# Shaping a nanobody against a pyridoxamine 5'-phosphate oxidase domain protein

An isoleucine stands out at this site, a hydrophobic side chain on a helix crowded with arginines. The target is a pyridoxamine 5'-phosphate oxidase N-terminal domain-containing protein from unclassified Chloroflexota, and the binder is a nanobody. All structures and outcomes here come from computer prediction, not from an assay.

Target sequence: MVQRATALSERARRFLLEPRGAVLGTLNPDRSPHLTVIWYELREDEIVFNTTASRVKARNLSRDPRASILVGDMSIYVRIDGRGREVASGGDALEDIRRLAIRYDGPEAAERQVREVWSKQDRVTYALSIERVYEYGLE

Starting nanobody: QVQLVESGGGLVQAGGSLRLSCAASGFTIEYYLMAWYRQAPGKEREWVAAIFPGGSRTKYADSVKGRFTISRDNAKNTVYLQMNSLKPEDTAVYYCYVLLSLDYWGQGTQVTVSA

Structure prediction before any mutation:
Amino acid sequence: MVQRATALSERARRFLLEPRGAVLGTLNPDRSPHLTVIWYELREDEIVFNTTASRVKARNLSRDPRASILVGDMSIYVRIDGRGREVASGGDALEDIRRLAIRYDGPEAAERQVREVWSKQDRVTYALSIERVYEYGLE
Amino acid sequence: QVQLVESGGGLVQAGGSLRLSCAASGFTIEYYLMAWYRQAPGKEREWVAAIFPGGSRTKYADSVKGRFTISRDNAKNTVYLQMNSLKPEDTAVYYCYVLLSLDYWGQGTQVTVSA
Repeated sequence: MVQRATALSERARRFLLEPRGAVLGTLNPDRSPHLTVIWYELREDEIVFNTTASRVKARNLSRDPRASILVGDMSIYVRIDGRGREVASGGDALEDIRRLAIRYDGPEAAERQVREVWSKQDRVTYALSIERVYEYGLE
Repeated sequence: QVQLVESGGGLVQAGGSLRLSCAASGFTIEYYLMAWYRQAPGKEREWVAAIFPGGSRTKYADSVKGRFTISRDNAKNTVYLQMNSLKPEDTAVYYCYVLLSLDYWGQGTQVTVSA
């Protein structure tokens, strides 16, 4: 049974605390959907993710902040509709992608990627507000 | 308040074993990455092992693979590091770590491996 709400249930919070793959949907200029797989983390009452300022998802969000994140599979999922806003850049955004990488790949892989790749990029961090929540299959 | 308390350190001869424990409070370990780090005198703190949320996925530094095992007991909210076949090079202060909104560290427990 799909449940609709304006805030995450406790079950949805626990589900999202695990480092799951997520699909982020943003709007292209012609309003077609743009879908990418991302790393995320739940930070208080927002979903945080990180990208580069030049990527399509970042340019889409700077123009139209409406976005959705789908986490899970056909048996169990959470979808969140909301609005993305840039909340960090520079060193703070580099720290955010380091933390995401620790969460998904562990500390050794994270340190390598920061040193070799991410420190040389224009990283930005977005926060997605939680405006509508759809839950399926959560216990 | 988030707290990590390590125990189980001590003096052991090379080839011996020790089991470290990290009792956590202020959060539920099941949902977060937990790890062990160590710091030998005059060296930077280095990562040793990690256990991922939700299951039994683990990762180890090359220097300890096959000798150390990280595990957890969610009911006791405790993470363990089983250290076998210890070498003098394993001598260090061992720290428990959790990644929440911030990085949190324990106070550390000394492990000394004599030749």

Numbering is sequential along each chain, with no antibody scheme. The binder's CDR3 meets the helix bearing that isoleucine, target Ile102, while CDR1 reaches target Arg14 and Leu17. CDR2 and the framework cover the turn around target Gly106. Substitutions are always in the binder, and each mutant is built on and compared with the current lead, initially the starting nanobody.

## P53F

Binder Pro53, in CDR2, rests against target Pro19. With phenylalanine here, predicted affinity is essentially unchanged, and the lead stays. The ring also reaches target Leu17 and Glu18, so a wider footprint need not bring a gain.

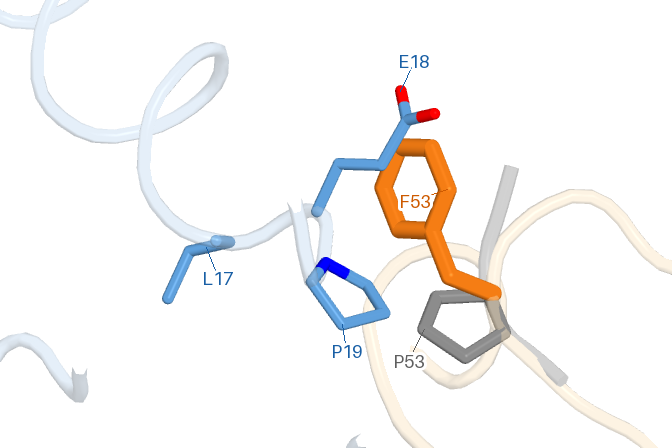
P53F beside target Leu17, Glu18 and Pro19, with the old side chain gray, the new one orange and the target blue. Dashes in these pictures mark polar contacts in a single prediction; the text follows the consensus of the predictions, so the two can differ.

## F52I

Next door, binder Phe52 lies over target Asp105 and Gly106. Isoleucine lowers predicted affinity, and no reliable pose emerges. Glycine leaves the backbone exposed, which a flat ring probably covers better than a branched chain.

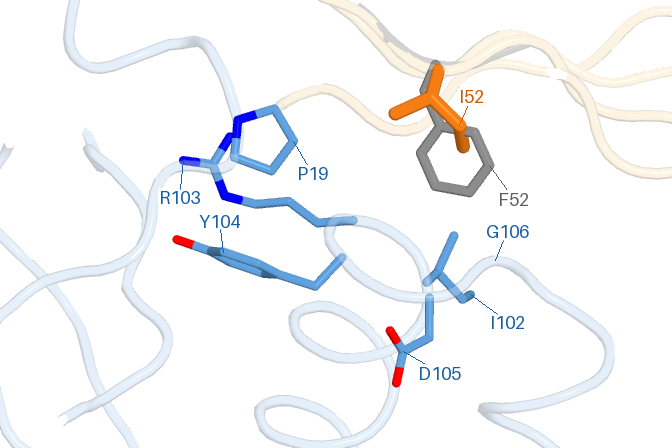
F52I, overlaid on the lead's pose, near target Asp105 and Gly106.

## Y31M/F52P/P53A/D103R

Binder Tyr31 touches target Arg14 and Leu17, Phe52 and Pro53 lie as before, and binder Asp103 forms salt bridges with target Arg98 and Arg99. Predicted affinity is lower, with the placement uncertain. An arginine facing arginines could be repelled, but two aromatic rings vanish too.

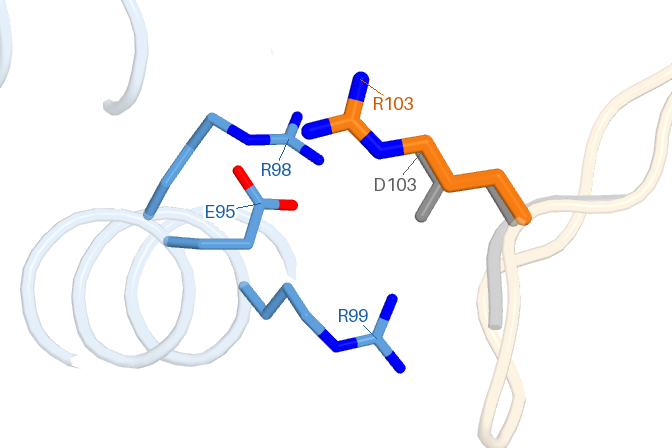
D103R, overlaid on the lead's pose, near target Glu95, Arg98 and Arg99.

## L100E

In CDR3, binder Leu100 makes a backbone hydrogen bond to target Arg99. The glutamate mutant has lower predicted affinity and no dependable pose. A backbone contact does not explain this, though nearby target Glu41 may repel the new charge.

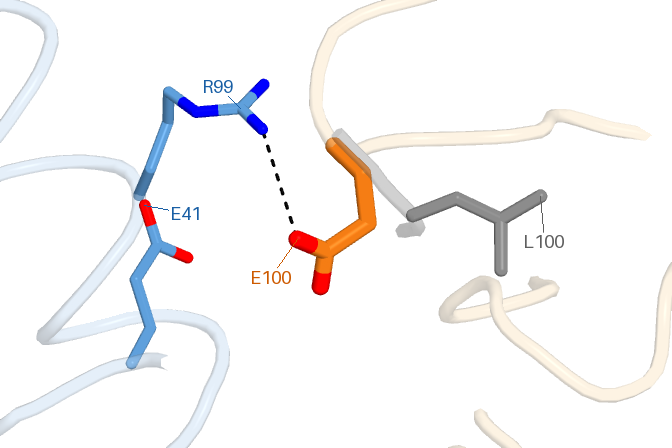
L100E near target Glu41 and Arg99.

## D103E

Binder Asp103 pairs with target Arg98 and Arg99 but also sits near the like charge of target Glu95. Glutamate gives higher predicted affinity, and this mutant becomes the lead. Glu103 bridges only to Arg98 and, in this model, clears Glu95, while binder Leu33 gains contact with target Pro107. The longer chain may position its charge more comfortably.

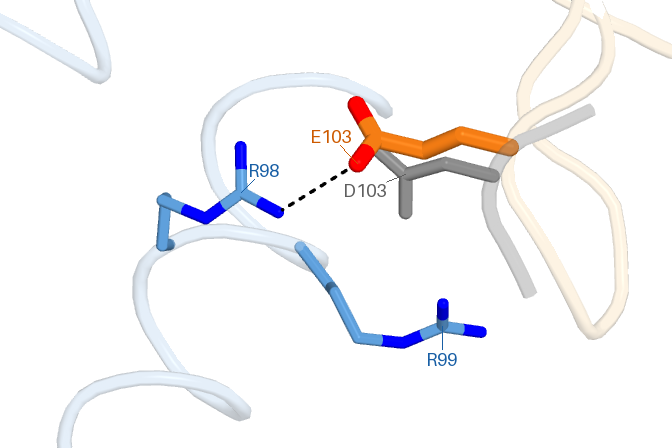
D103E beside target Arg98 and Arg99.

## L99F

Binder Leu99, in CDR3, nestles against target Arg99 and Ile102. Predicted affinity is much lower with phenylalanine, and the complex cannot be modelled with confidence. The ring is probably too bulky for this spot.

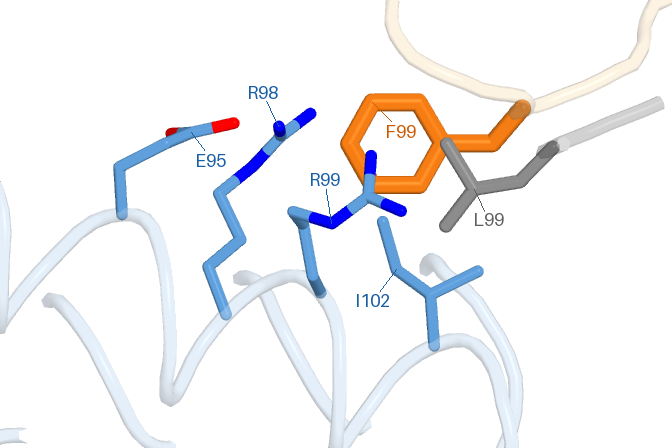
L99F near target Arg98, Arg99 and Ile102.

## Y31F/F52L/Y97R/L100W

Binder Tyr31 meets target Arg14 and Leu17, and Phe52 now spans target Tyr104 to Gly106. Binder Tyr97 grazes target Ile102, and Leu100 keeps its backbone bond. This combination has far lower predicted affinity and no trustworthy pose. Losing the ring at 52 echoes F52I, but any of the four could contribute.

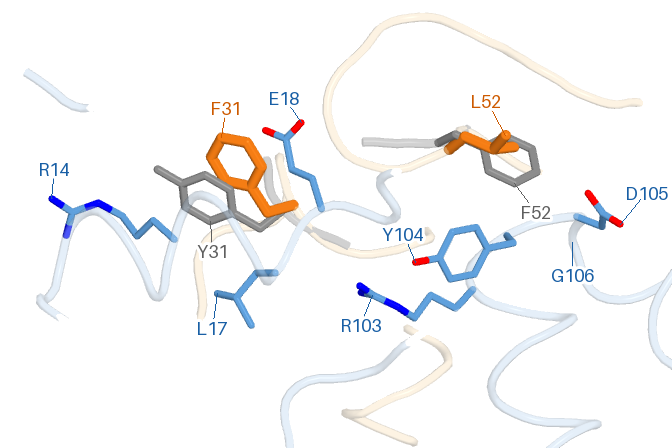
Y31F and F52L, overlaid on the lead's pose, near target Arg14, Leu17, Asp105 and Gly106.

## Y31R/R57L/L99S/E103D

Binder Arg57, in CDR2, hydrogen-bonds to the backbone of target Tyr104. Tyr31 and Leu99 supply packing, and Glu103 the salt bridge. Predicted affinity drops sharply, and the pose is unresolved. Leucine cannot make that side-chain bond and serine offers little hydrophobic surface, though neither effect is isolated.

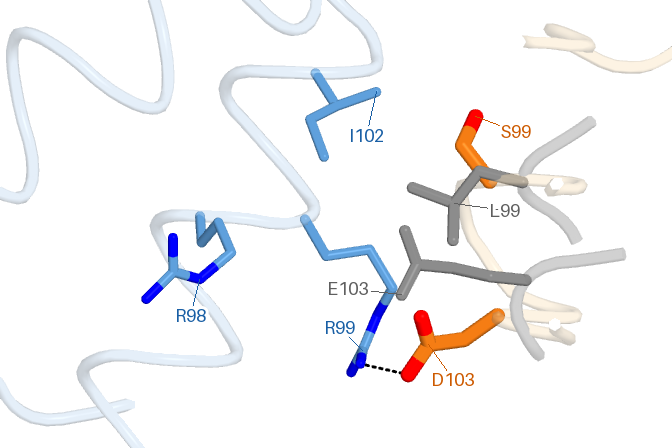
E103D and L99S near target Arg98, Arg99 and Ile102.

## L33E/F52N/K59N/S101G

Binder Leu33 touches target Ile102 and Pro107, and Phe52 covers the turn. Binder Lys59 bonds to the backbone of target Asp105, and Ser101 uses its own backbone to bond to target Arg99. Much lower predicted affinity follows, without a credible pose. Polar groups replacing two hydrophobic contacts are a plausible cause.

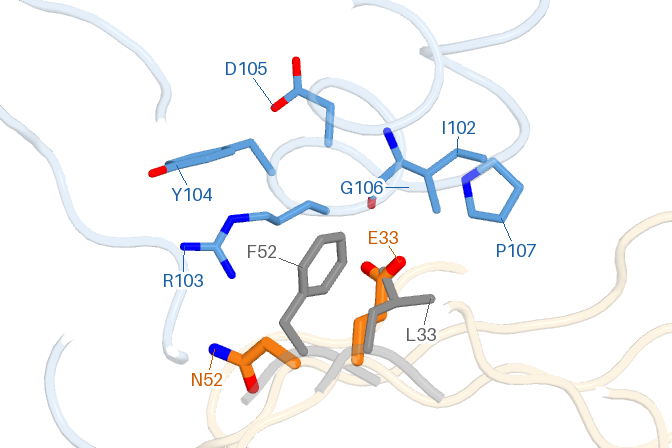
F52N and L33E, overlaid on the lead's pose, near target Ile102, Gly106 and Pro107.

## P53I/R57Y/L100D/L102P

Binder Pro53 contacts target Glu18 and Pro19, Arg57 and Leu100 make their hydrogen bonds, and binder Leu102 brushes target Arg99. Together the substitutions leave predicted affinity far lower and the placement unclear. An acid at 100 recalls L100E, and proline may distort CDR3, but the causes cannot be separated.

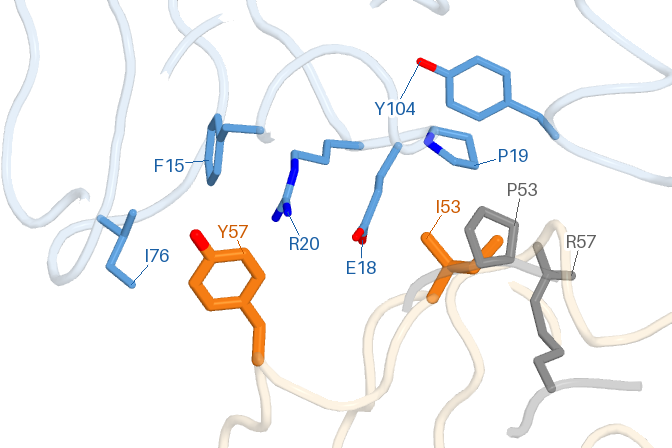
P53I and R57Y near target Glu18, Pro19 and Tyr104.

## L33I

Binder Leu33, in CDR1, sits against target Ile102 and Pro107. Its isomer yields lower predicted affinity. Ile33 only skims those residues and target Gly106, which suggests that branching nearer the backbone spoils the fit despite equal size.

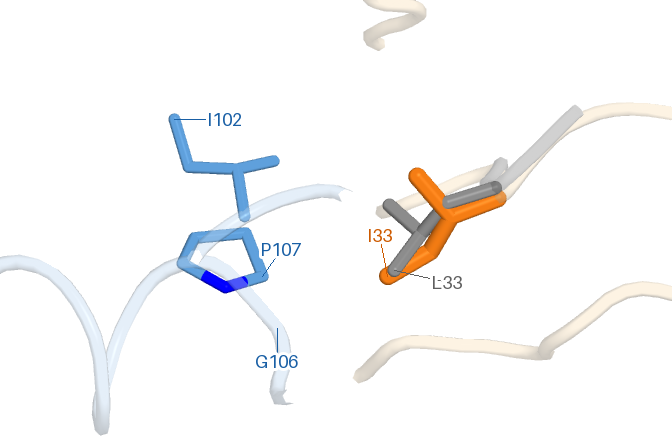
L33I beside target Ile102, Gly106 and Pro107.

## R57F

Binder Arg57 donates a hydrogen bond to the backbone of target Tyr104. Predicted affinity is lower for phenylalanine, whose pose is uncertain. The ring has no donor, so the missing bond is the likely cost.

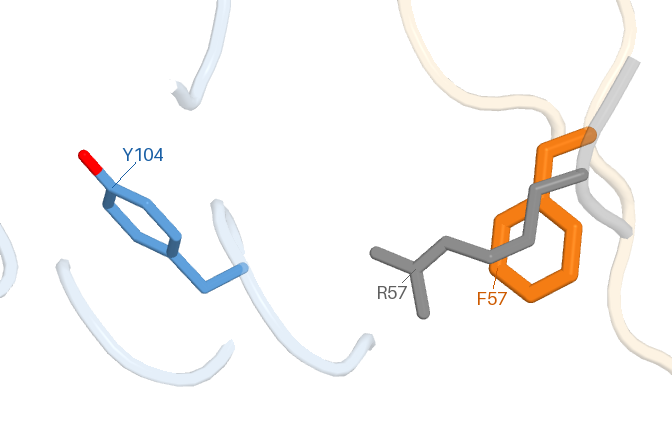
R57F near target Tyr104.

## M34S

Binder Met34, in CDR1, has no consistent contact with the target. Serine raises predicted affinity and is carried into the new lead, though it makes no steady contact either. Binder Leu99 gains target Arg103, while Leu33 loses target Pro107 and the backbone bonds from binder Leu100 and Ser101 disappear. Position 34 usually faces the nanobody core, so the loops may have resettled, but the contacts do not explain the gain.

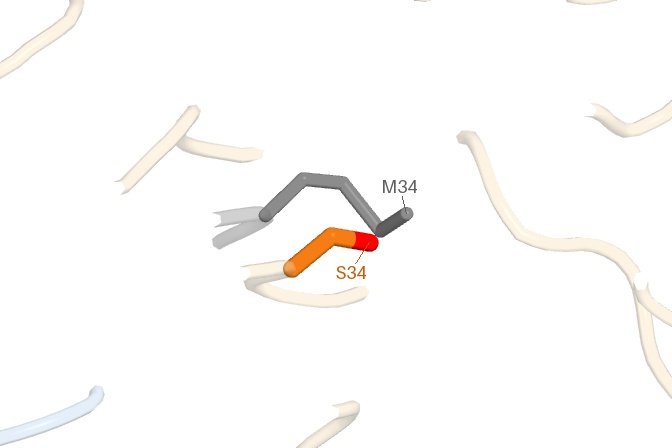
M34S, with no target residue close enough to draw.

## T28P/P53F/S101T/L102E

Binder Thr28 and Leu102 make no steady target contact, Pro53 touches target Pro19, and Ser101 grazes target Glu41, Leu42, Arg43 and Arg99. Predicted affinity is higher, and all four substitutions join the lead. Binder Thr101 packs against target Arg43 and Phe53 spans target Leu17 to Pro19, while Pro28 and Glu102 stay clear. The added packing may help, but P53F alone was neutral earlier, and no single substitution can claim the credit.

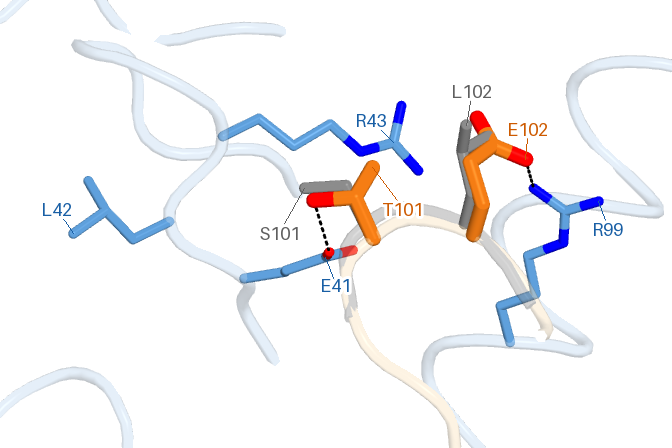
S101T and L102E near target Glu41, Leu42, Arg43 and Arg99.

## A50F/F53H/K59R/T101W

Binder Ala50 lightly touches target Pro107, and Lys59 bonds to the backbone of target Asp105. Phe53 and Thr101 hold their new contacts. The mutant shows far lower predicted affinity and no convincing pose. Large rings at 50 and 101 may crowd the interface, although neither is tested alone.

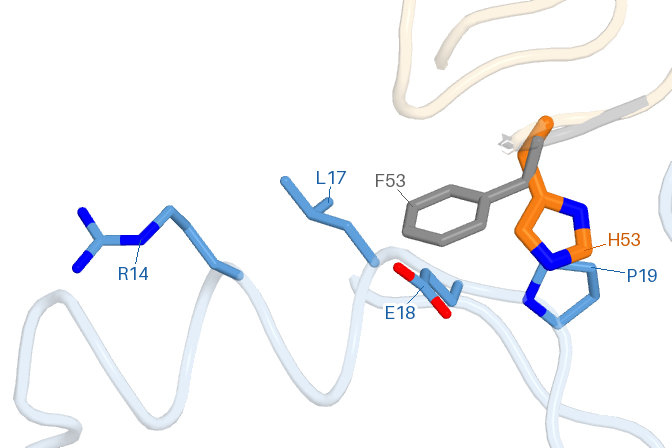
F53H near target Leu17, Glu18 and Pro19.

## L99P

Binder Leu99 now contacts target Arg99, Ile102 and Arg103. With proline, predicted affinity falls steeply and the placement is unreliable. Proline shortens the side chain and constrains the backbone. Taken with L99F, this suggests that leucine's shape matters beyond its hydrophobicity.

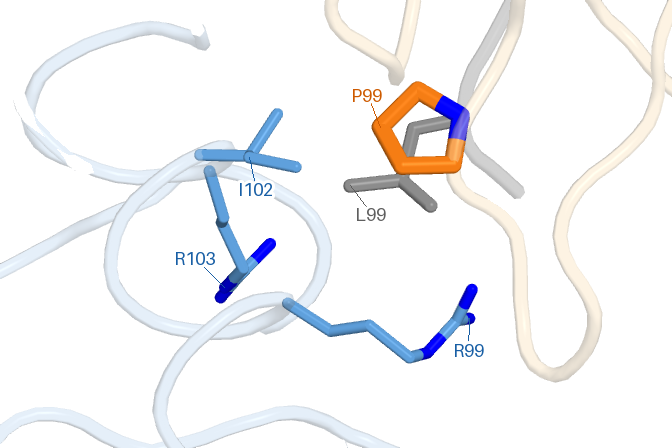
L99P near target Arg99, Ile102 and Arg103.

## Y31R/L33H/R57T/L100R

Binder Tyr31 lies against target Arg14 and Leu17, and Leu33 against target Ile102. Arg57 bonds to target Tyr104, and Leu100 skims target Glu41. Predicted affinity is much lower, and no clear pose is found. Arg31 may be repelled by target Arg14 and Thr57 may fall short of its partner, among other possible causes.

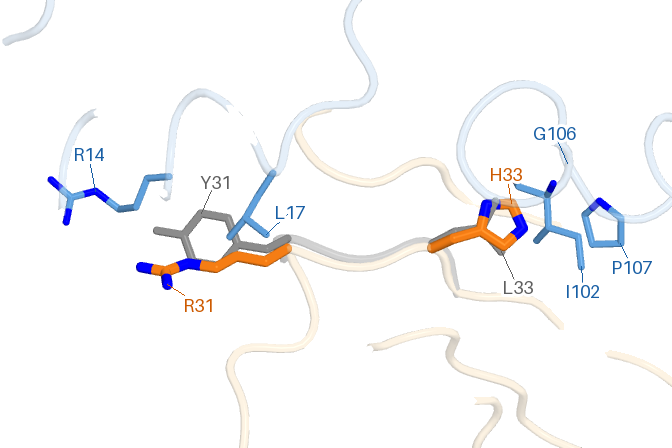
L33H and Y31R, overlaid on the lead's pose, near target Arg14, Leu17 and Ile102.

## A35H

Binder Ala35, in CDR1, only just reaches target Pro107. Histidine makes predicted affinity far lower and leaves the pose in doubt. There is probably no room for a ring here.

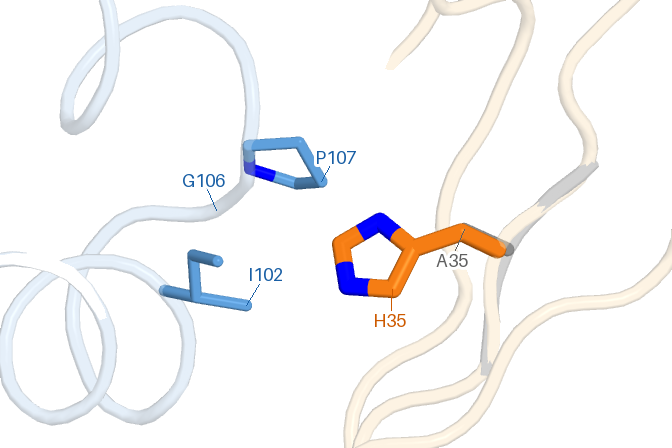
A35H, overlaid on the lead's pose, near target Ile102, Gly106 and Pro107.

## What this target asks of a binder

The best design carries T28P/M34S/P53F/S101T/L102E/D103E. Its predicted affinity is far higher than the starting nanobody's, and its interface is modelled with confidence.

Final nanobody: QVQLVESGGGLVQAGGSLRLSCAASGFPIEYYLSAWYRQAPGKEREWVAAIFFGGSRTKYADSVKGRFTISRDNAKNTVYLQMNSLKPEDTAVYYCYVLLTEEYWGQGTQVTVSA

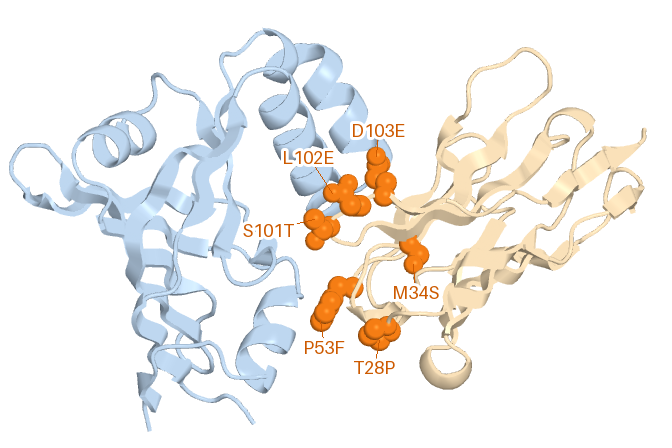
The final complex, with the target pale blue, the binder pale orange and side chains that differ from the start as orange spheres.

The predictions favor leucines at binder positions 33 and 99 around target Ile102, and a flat ring at 52 over target Asp105 and Gly106. They favor a hydrogen-bond donor such as Arg57 for the backbone of target Tyr104, and glutamate at 103 facing target Arg98, even though target Glu95 is close again in the final model. Serine is preferred to methionine at 34, apparently indirectly.

Binder Tyr31 and Tyr32 cover target Leu17, framework Tyr37 and Trp47 cover target Pro107, and binder Lys59 bonds to target Asp105, but none is tested alone. Phe53 and Thr101 add packing of unproven individual value.

The predictions argue against bulk at binder position 35, a branched aliphatic chain at 52, an acid at 100, and reshaping either central leucine, where even the swap to isoleucine at 33 carries a cost.